Side-chain changes in a minibinder against a TIGR02594 family protein

The target is a TIGR02594 family protein.

Target sequence: MSNYPEGTAARVVEVAIAEIGTIEEGDNLTKYGKFTKADGLPWCGSFVNWCFHHAGVKLPSMVSTAMGAHKLKEVSRWHDADPQIGDLAFMDFPHDGVDRISHIGIVVGVDGKTVTTIEGNTSGTGDQRNGGMVMVKVRAFGSGKEVVGFGRPKFVPFKGDFPIVEAPKTSAAKPKKEVKDGKIKSITRKLGS

Starting binder sequence: MKKYKGFTLEEIYDLLDDDLQELFEKFLKKLMKKYGKTFKELETPEVKEEVEKKFSPVFKDEY

The predicted pose of the binder on its target:
């Protein structure tokens, strides 16, 4: 029996807490991807969609995190700062050779210039955006930091105490540096005319 | 997915994460072969419908 009303950020946090420690069943195979019909793909966004669905909060697809960020910007639900519990933390890891949003987590705590998140498809010190586990992380936000902004879903208001999620004592590991070849990114140039 | 109906295939591609861009490119190559068309010639309503079906998890407005 849930202690938090359906539609609230607190209910989302409660749902996400229950999933901590879940490990993918195969290479990117999870109940989260099955729910979004995107099983086999990196599943950090599917995890968010799954949690929000089970908390009774409507959310557009986060299966593509970059497109999910775009969708939230288009409806004026994007914030560069001042995170709140229930926000979606959108990440672009510095020094990974990819200059775009590629990961997402649910904000469950805020402390100065960091947020505590619950994230799908991460790991302790390994691959941060395809690590295969649901974990609690600490992520820095701001200029030059891994969290580049926050999506703010529409919740039923809640004034009670939120579920408490303790921040891990260690800093989040940086993602493994991926060597990206210098391939042309334009689909038009890749496929020709 | 009314919001993306006016987007070109290139505009959709640019909004996807890297892993999804790879899948999108492979699918477009498949459609080029299927229809005997160049990439530029794929900007048709029929192709747009196939793309929307194939990538519907990405375009879904609400879960």

All structures and binding changes described here were predicted by computation, not observed in experiments.

Mutant 1. The sequence containing Y4W and E62I was predicted to bind far more loosely than the starting design. Binder loop residue Y4 had rested against target M67 and K71, while E62, in the C-terminal tail, had formed a salt bridge with target K58. Isoleucine cannot pair with that charge, and tryptophan needs more room than tyrosine. The mutant could not be placed reliably, and neither change could be singled out.

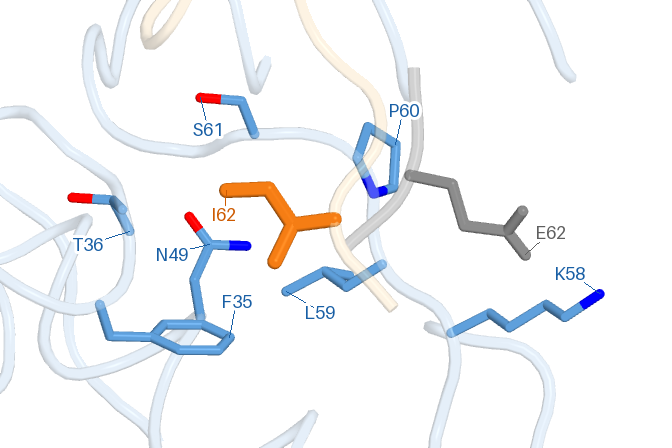
E62I near target K58, L59, P60 and S61, with the old side chain in gray, the new one in orange and target residues in blue. In every panel, a dashed line is a polar contact in that particular model; the text goes by what most predictions agree on, which may be fewer bonds.

Mutant 2. Grafting L20S and Q21Y onto the running best, still the starting design, greatly loosened its predicted grip. In the binder's second helix, L20 had lain against target S64, and Q21 had only grazed target R100. No dependable binding mode emerged. Serine removed nonpolar surface while tyrosine added bulk next door, and either might have disturbed the fit.

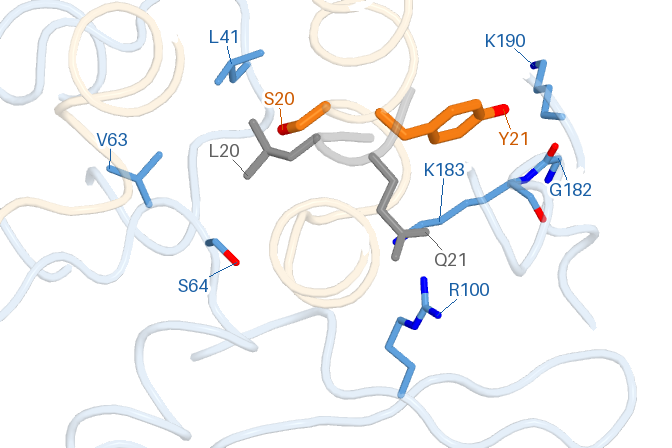
L20S and Q21Y with target L41, V63, S64 and R100.

Mutant 3. The modelled interface after E62W was much less stable, and the binder's position became uncertain. This time the tail glutamate was changed alone. As with isoleucine, a hydrophobic side chain replaced an acid beside target K58, suggesting that this site preferred a flexible, charged partner.

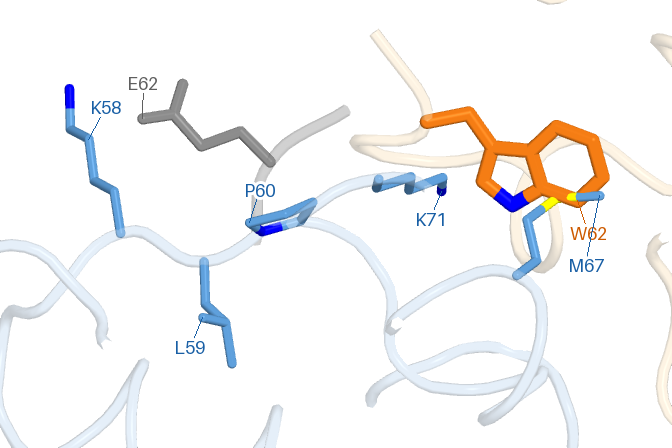
E62W, laid onto the earlier design's pose, near target K58, L59 and P60.

Mutant 4. Once L15F and F39Y were introduced, the predicted interaction weakened. At the end of the binder's first helix, F15 still touched target M67 and H70, but traded leucine's backbone hydrogen bond with M67 for one to target S64. Binder loop residue F39 had nestled against target I187, T188 and L191, whereas Y39 made no lasting contact. The added hydroxyl may have suited that largely nonpolar patch poorly, though F39Y was not tested alone.

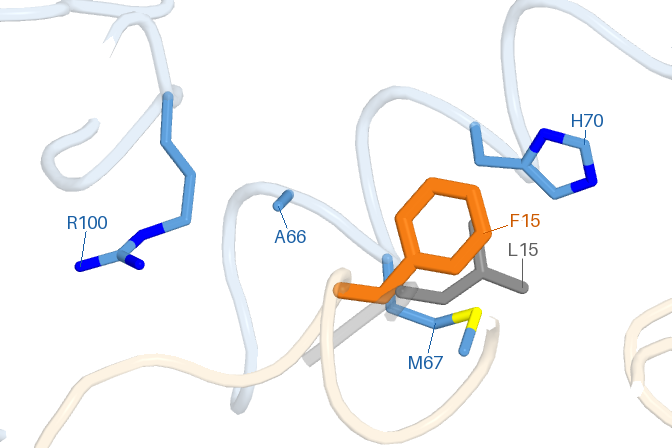
L15F with target A66, M67, H70 and R100.

Mutant 5. The sequence containing T38Y was predicted to bind far more loosely. Binder T38 had touched S193, the last residue of the target sequence, and the mutant had no reliable placement. A large ring might have disrupted the loop that also carries binder F39, but the small original contact did not explain so large a loss.

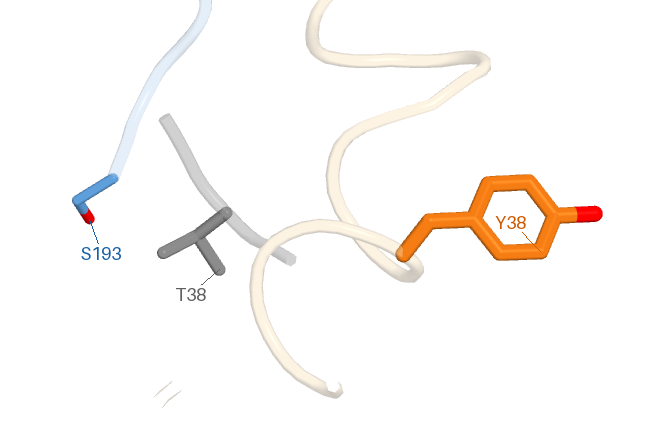
T38Y, laid onto the earlier design's pose, beside target S193.

Mutant 6. Grafting D19E onto the running best improved its predicted grip. Near the start of the binder's second helix, D19 had leaned on target P42. Glutamate kept that contact and added a salt bridge to target R129, probably because its extra methylene gave the charge enough reach. Elsewhere, binder F7 met target H70, while binder Y4 left target M67 and K71. D19E was carried forward.

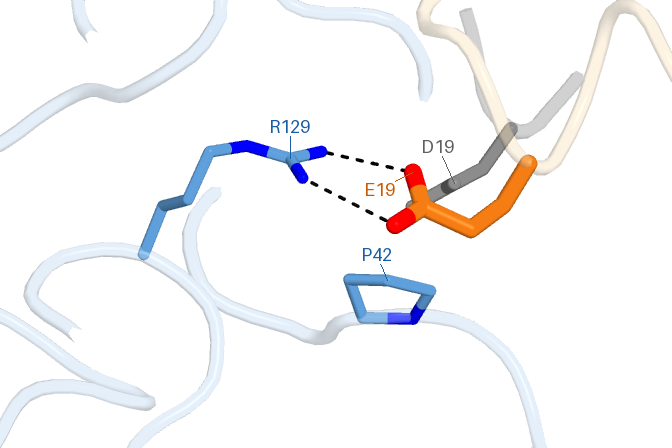
D19E with target P42 and R129.

Mutant 7. The modelled interface after Y13S and V58I was much less stable. Y13, in the binder's first helix, had covered target I187 and hydrogen-bonded to K190 and the backbone of K185; the short serine kept none of this. In the third helix, I58 met target V63 and S64 in place of valine's partners, M67 and K71. The binder shifted, and its E10 and E25 also left target I187. Losing the tyrosine may have released that region, but V58I could have contributed.

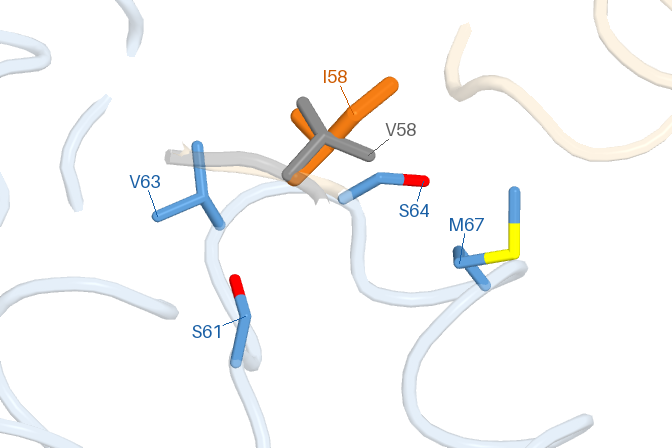
V58I with target S61, V63, S64 and M67.

Mutant 8. Once L15E was introduced, the predicted interaction weakened sharply. Binder L15 had sat against target M67 and H70. Glutamate still touched M67 and kept a backbone hydrogen bond to target S64, but lost both the H70 contact and the backbone bond with M67. Since phenylalanine had also lost that bond, the site seemed to favor leucine's shape as well as its nonpolar character.

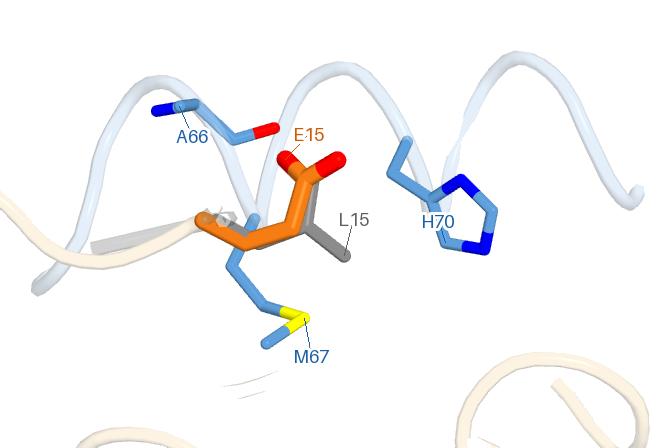
L15E with target A66, M67 and H70.

Mutant 9. The sequence containing K60M and E62L was predicted to bind far more loosely, with no trustworthy arrangement of the complex. Binder K60 had bonded to target S61 and K71 through its backbone, which methionine could in principle also do. Binder E62 had still touched target K58, though without its earlier salt bridge. Removing both charges made the tail greasier, and the result echoed the other hydrophobic replacements of E62 without isolating the cause.

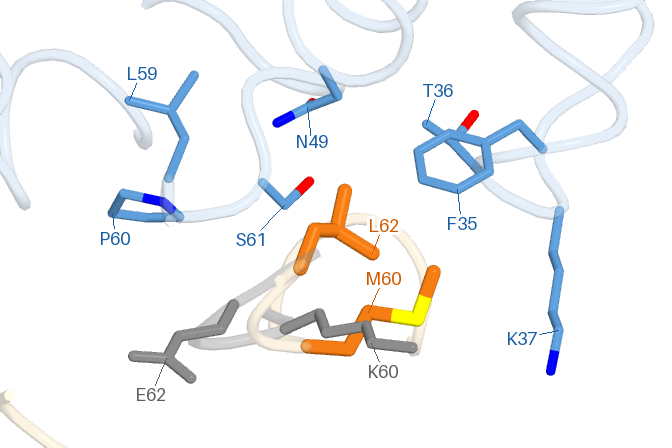
K60M and E62L near target K37, L59, P60 and S61.

Mutant 10. Grafting D17W onto the running best greatly loosened its predicted grip. In the loop between the binder's first two helices, D17 had touched target S64 and hydrogen-bonded to the side chain and backbone of T65. Tryptophan spread across target P42, S64 and S102 and bonded to the backbone of V63, but abandoned T65. The broader contact apparently could not replace a small, well-placed polar group.

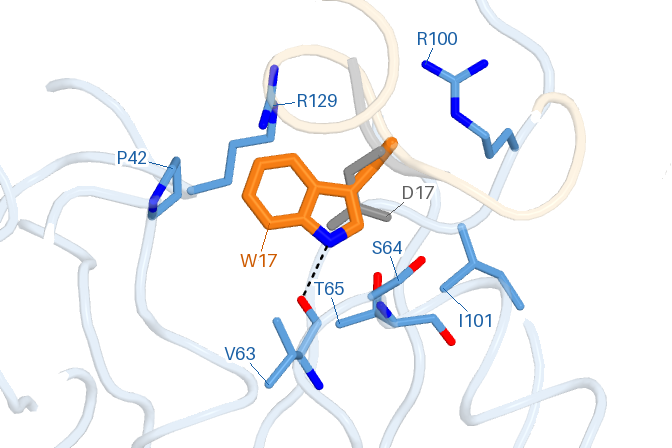
D17W with target P42, V63, S64 and T65.

Mutant 11. The modelled interface after K3S and E43D was more stable. Neither of these binder loop positions made sustained contact with the target, before or after. Elsewhere, binder D17 gained hydrogen bonds to target S64, while binder T38 lost its bond to target S193. The benefit may have been indirect, as the contacts offered no clear explanation. Both changes were carried forward.

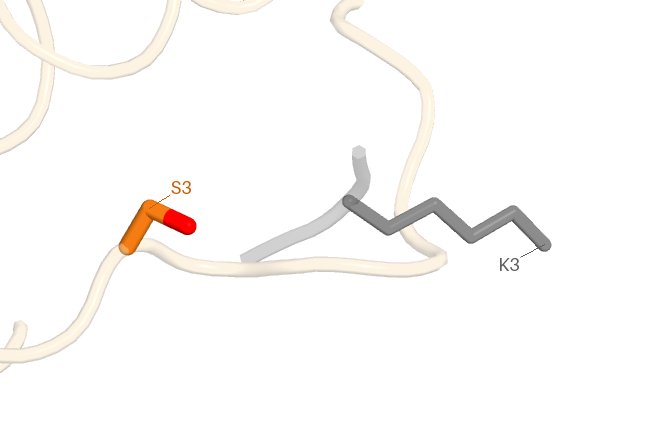
K3S, with the old binder laid onto the new pose and no target residue close enough to be drawn.

Mutant 12. Once Y63I was introduced, the predicted interaction weakened. The binder's last residue, Y63, had fitted against target F35, T36, N49 and S61, with a hydrogen bond to the backbone of T36. Isoleucine kept most of these neighbors and a backbone bond with target L59, but lost T36 entirely, presumably because it is shorter and has no hydroxyl. A new salt bridge between binder D61 and target K71 did not make up the difference.

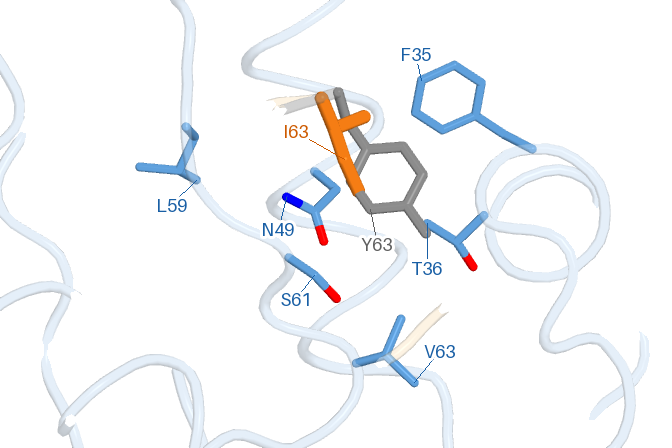
Y63I with target F35, T36, N49, L59 and S61.

Mutant 13. The sequence containing Y63A was predicted to bind far more loosely than the running best. Alanine retained target N49, S61 and the backbone bond with L59, but gave up F35 as well as T36. Binder D17 also lost its hydrogen bonds to target S64. The decline from tyrosine through isoleucine to alanine suggested that this site rewarded both bulk and a polar tip.

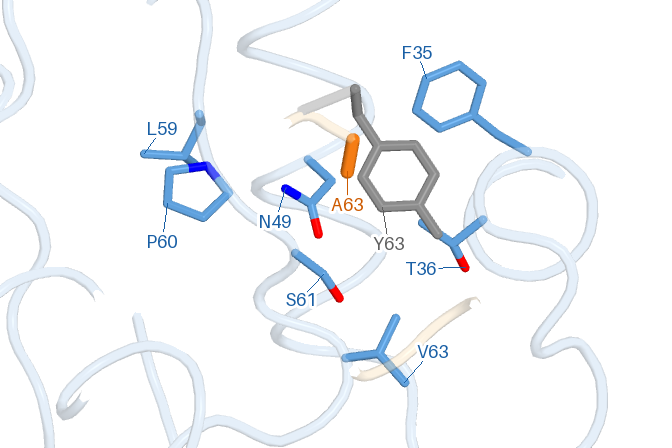
Y63A with target F35, T36, N49, L59 and S61.

Mutant 14. Grafting D17N onto the running best left its predicted grip about the same. Asparagine preserved the hydrogen bonds to target S64 and T65, and exchanged a bond to the backbone of target A66 for one to that of I101. Set beside D17W, this implied that small size and hydrogen bonding mattered more here than negative charge. The running best kept D17.

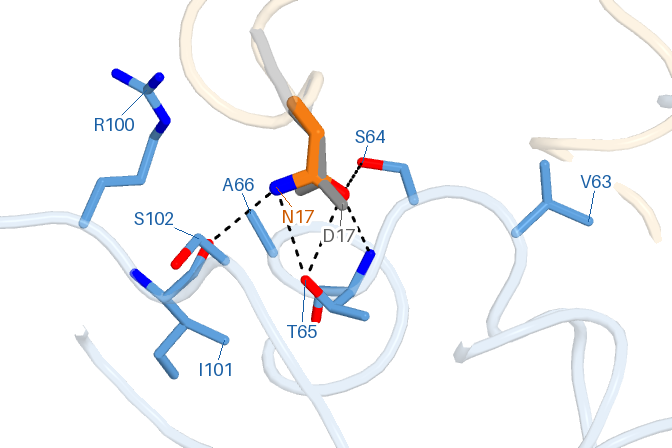
D17N with target S64, T65, A66 and I101.

Mutant 15. The modelled interface after E22W and K60R was roughly as stable as before. Position 22, in the binder's second helix, had no steady target partner as either residue. R60 kept lysine's positive charge and its backbone bonds to target S61 and K71, which plausibly made the swap easy to accommodate. Binder E19 lost its salt bridge to target R129, while the backbone of binder F59 gained a bond to K71. Neither change was kept.

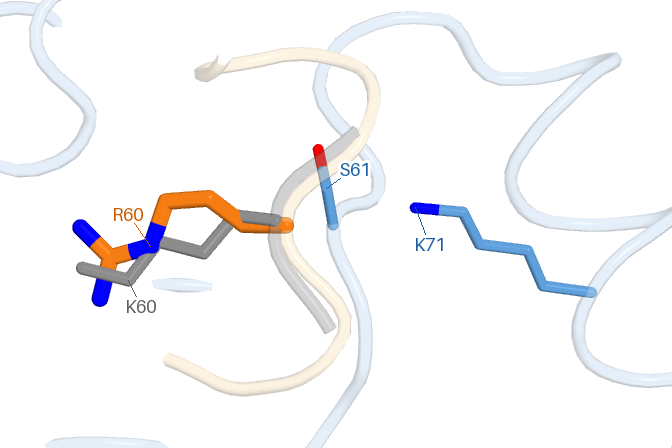
K60R with target S61 and K71.

Mutant 16. Once E10W and Y13H were introduced, the predicted interaction weakened sharply. Both original residues, in the binder's first helix, had touched target I187, with E10 hydrogen-bonding to target T188 and Y13 to K190. The binder now sat differently, with W10 against target L41, P42 and V63, and H13 against S64. As in mutant 7, replacing Y13 alongside another residue coincided with a displaced binder, hinting that this helix face helped set its orientation.

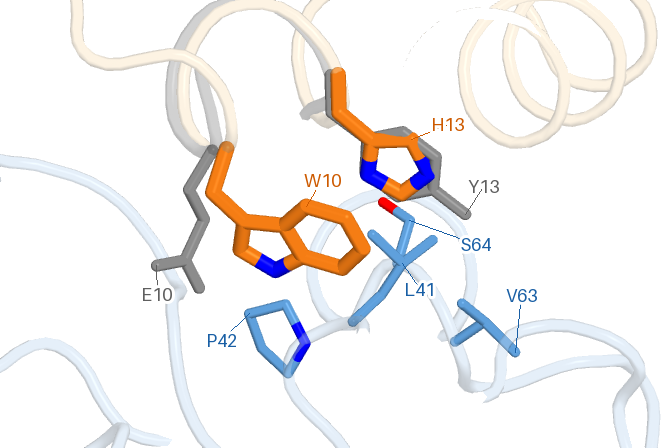
E10W and Y13H with target L41, P42, V63 and S64, the old binder laid onto the new pose.

Mutant 17. The sequence containing D14L and L20I was predicted to bind more tightly. In the binder's first helix, D14 had only brushed target R100, and leucine brushed R100 and K185. I20 met the same target residues as L20 had by then, L41, V63 and S64, keeping a nonpolar side chain on a mostly nonpolar patch. Elsewhere, binder E10, F24 and F39 gained contacts with target S186, I187 and G192, respectively, while binder Q21 and E25 each lost one. A subtle reseating may explain the gain, which could not be assigned to either change. Both were carried forward.

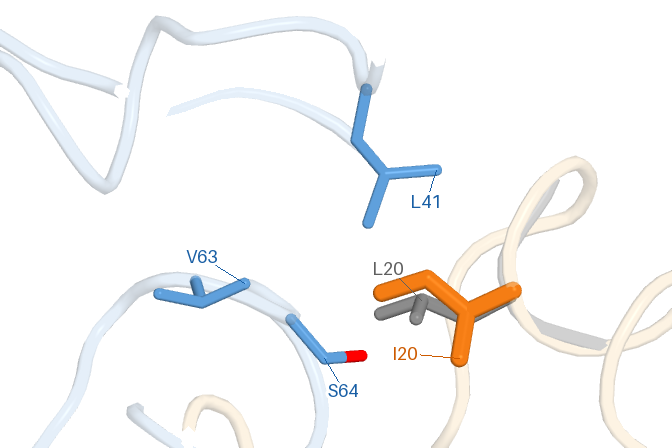
L20I with target L41, V63 and S64.

Mutant 18. Grafting L15I and L16E onto the running best greatly loosened its predicted grip, leaving no credible placement. Binder L15 had fitted against target A66, M67 and H70, and the backbone of binder L16 had bonded to target R100. Isoleucine branches closer to the backbone than leucine, and glutamate introduced a charge, so either might have distorted this turn. The result was consistent with the earlier preference for L15.

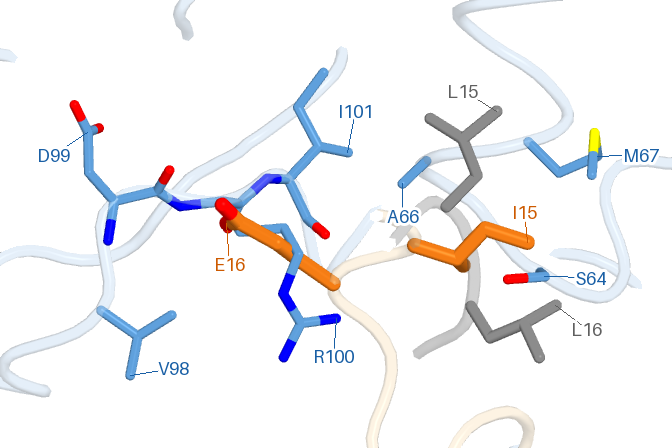
L15I and L16E, laid onto the earlier design's pose, near target S64, A66, M67 and R100.

The best design overall was mutant 17, which carried K3S, D14L, D19E, L20I and E43D. It was predicted to bind far better than the starting design, and its interface was modelled with confidence.

Final binder sequence: MKSYKGFTLEEIYLLLDDEIQELFEKFLKKLMKKYGKTFKELDTPEVKEEVEKKFSPVFKDEY

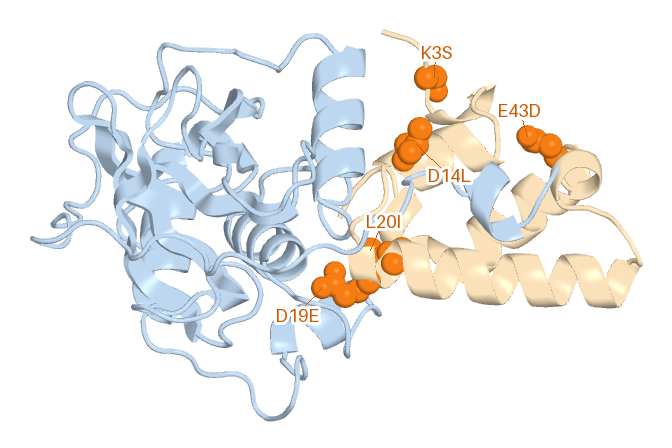
The final complex, with the target in pale blue, the binder in pale orange and the side chains that differ from the start as orange spheres.

At the centre of the interface, the predictions favored leucine at binder position 15 against target A66, M67 and H70, and a small hydrogen-bonding residue, aspartate or asparagine, at 17 beside target S64 and T65. They preferred glutamate at 19, long enough to reach target R129, and the best design had a branched nonpolar residue at 20 against target L41, V63 and S64. In the binder's tail, they favored tyrosine at 63 against target F35 and T36, and glutamate at 62 beside target K58, while position 60 tolerated lysine or arginine.

Binder E10, Y13 and F39 held the target's C-terminal stretch around I187 and appeared worth preserving, although each was replaced only alongside another change. Binder L28 and M32 against target L191, and the salt bridges from binder D18 to target R100 and K185 and from E25 to K190, completed that side but went untested.

The predictions argued against large aromatic residues at binder positions 17, 38 and 62, an acid at 15 and a smaller side chain at 63. What they favored was conservative adjustment of length or branching around the existing contacts, along with some changes at or beyond the edge of the interface.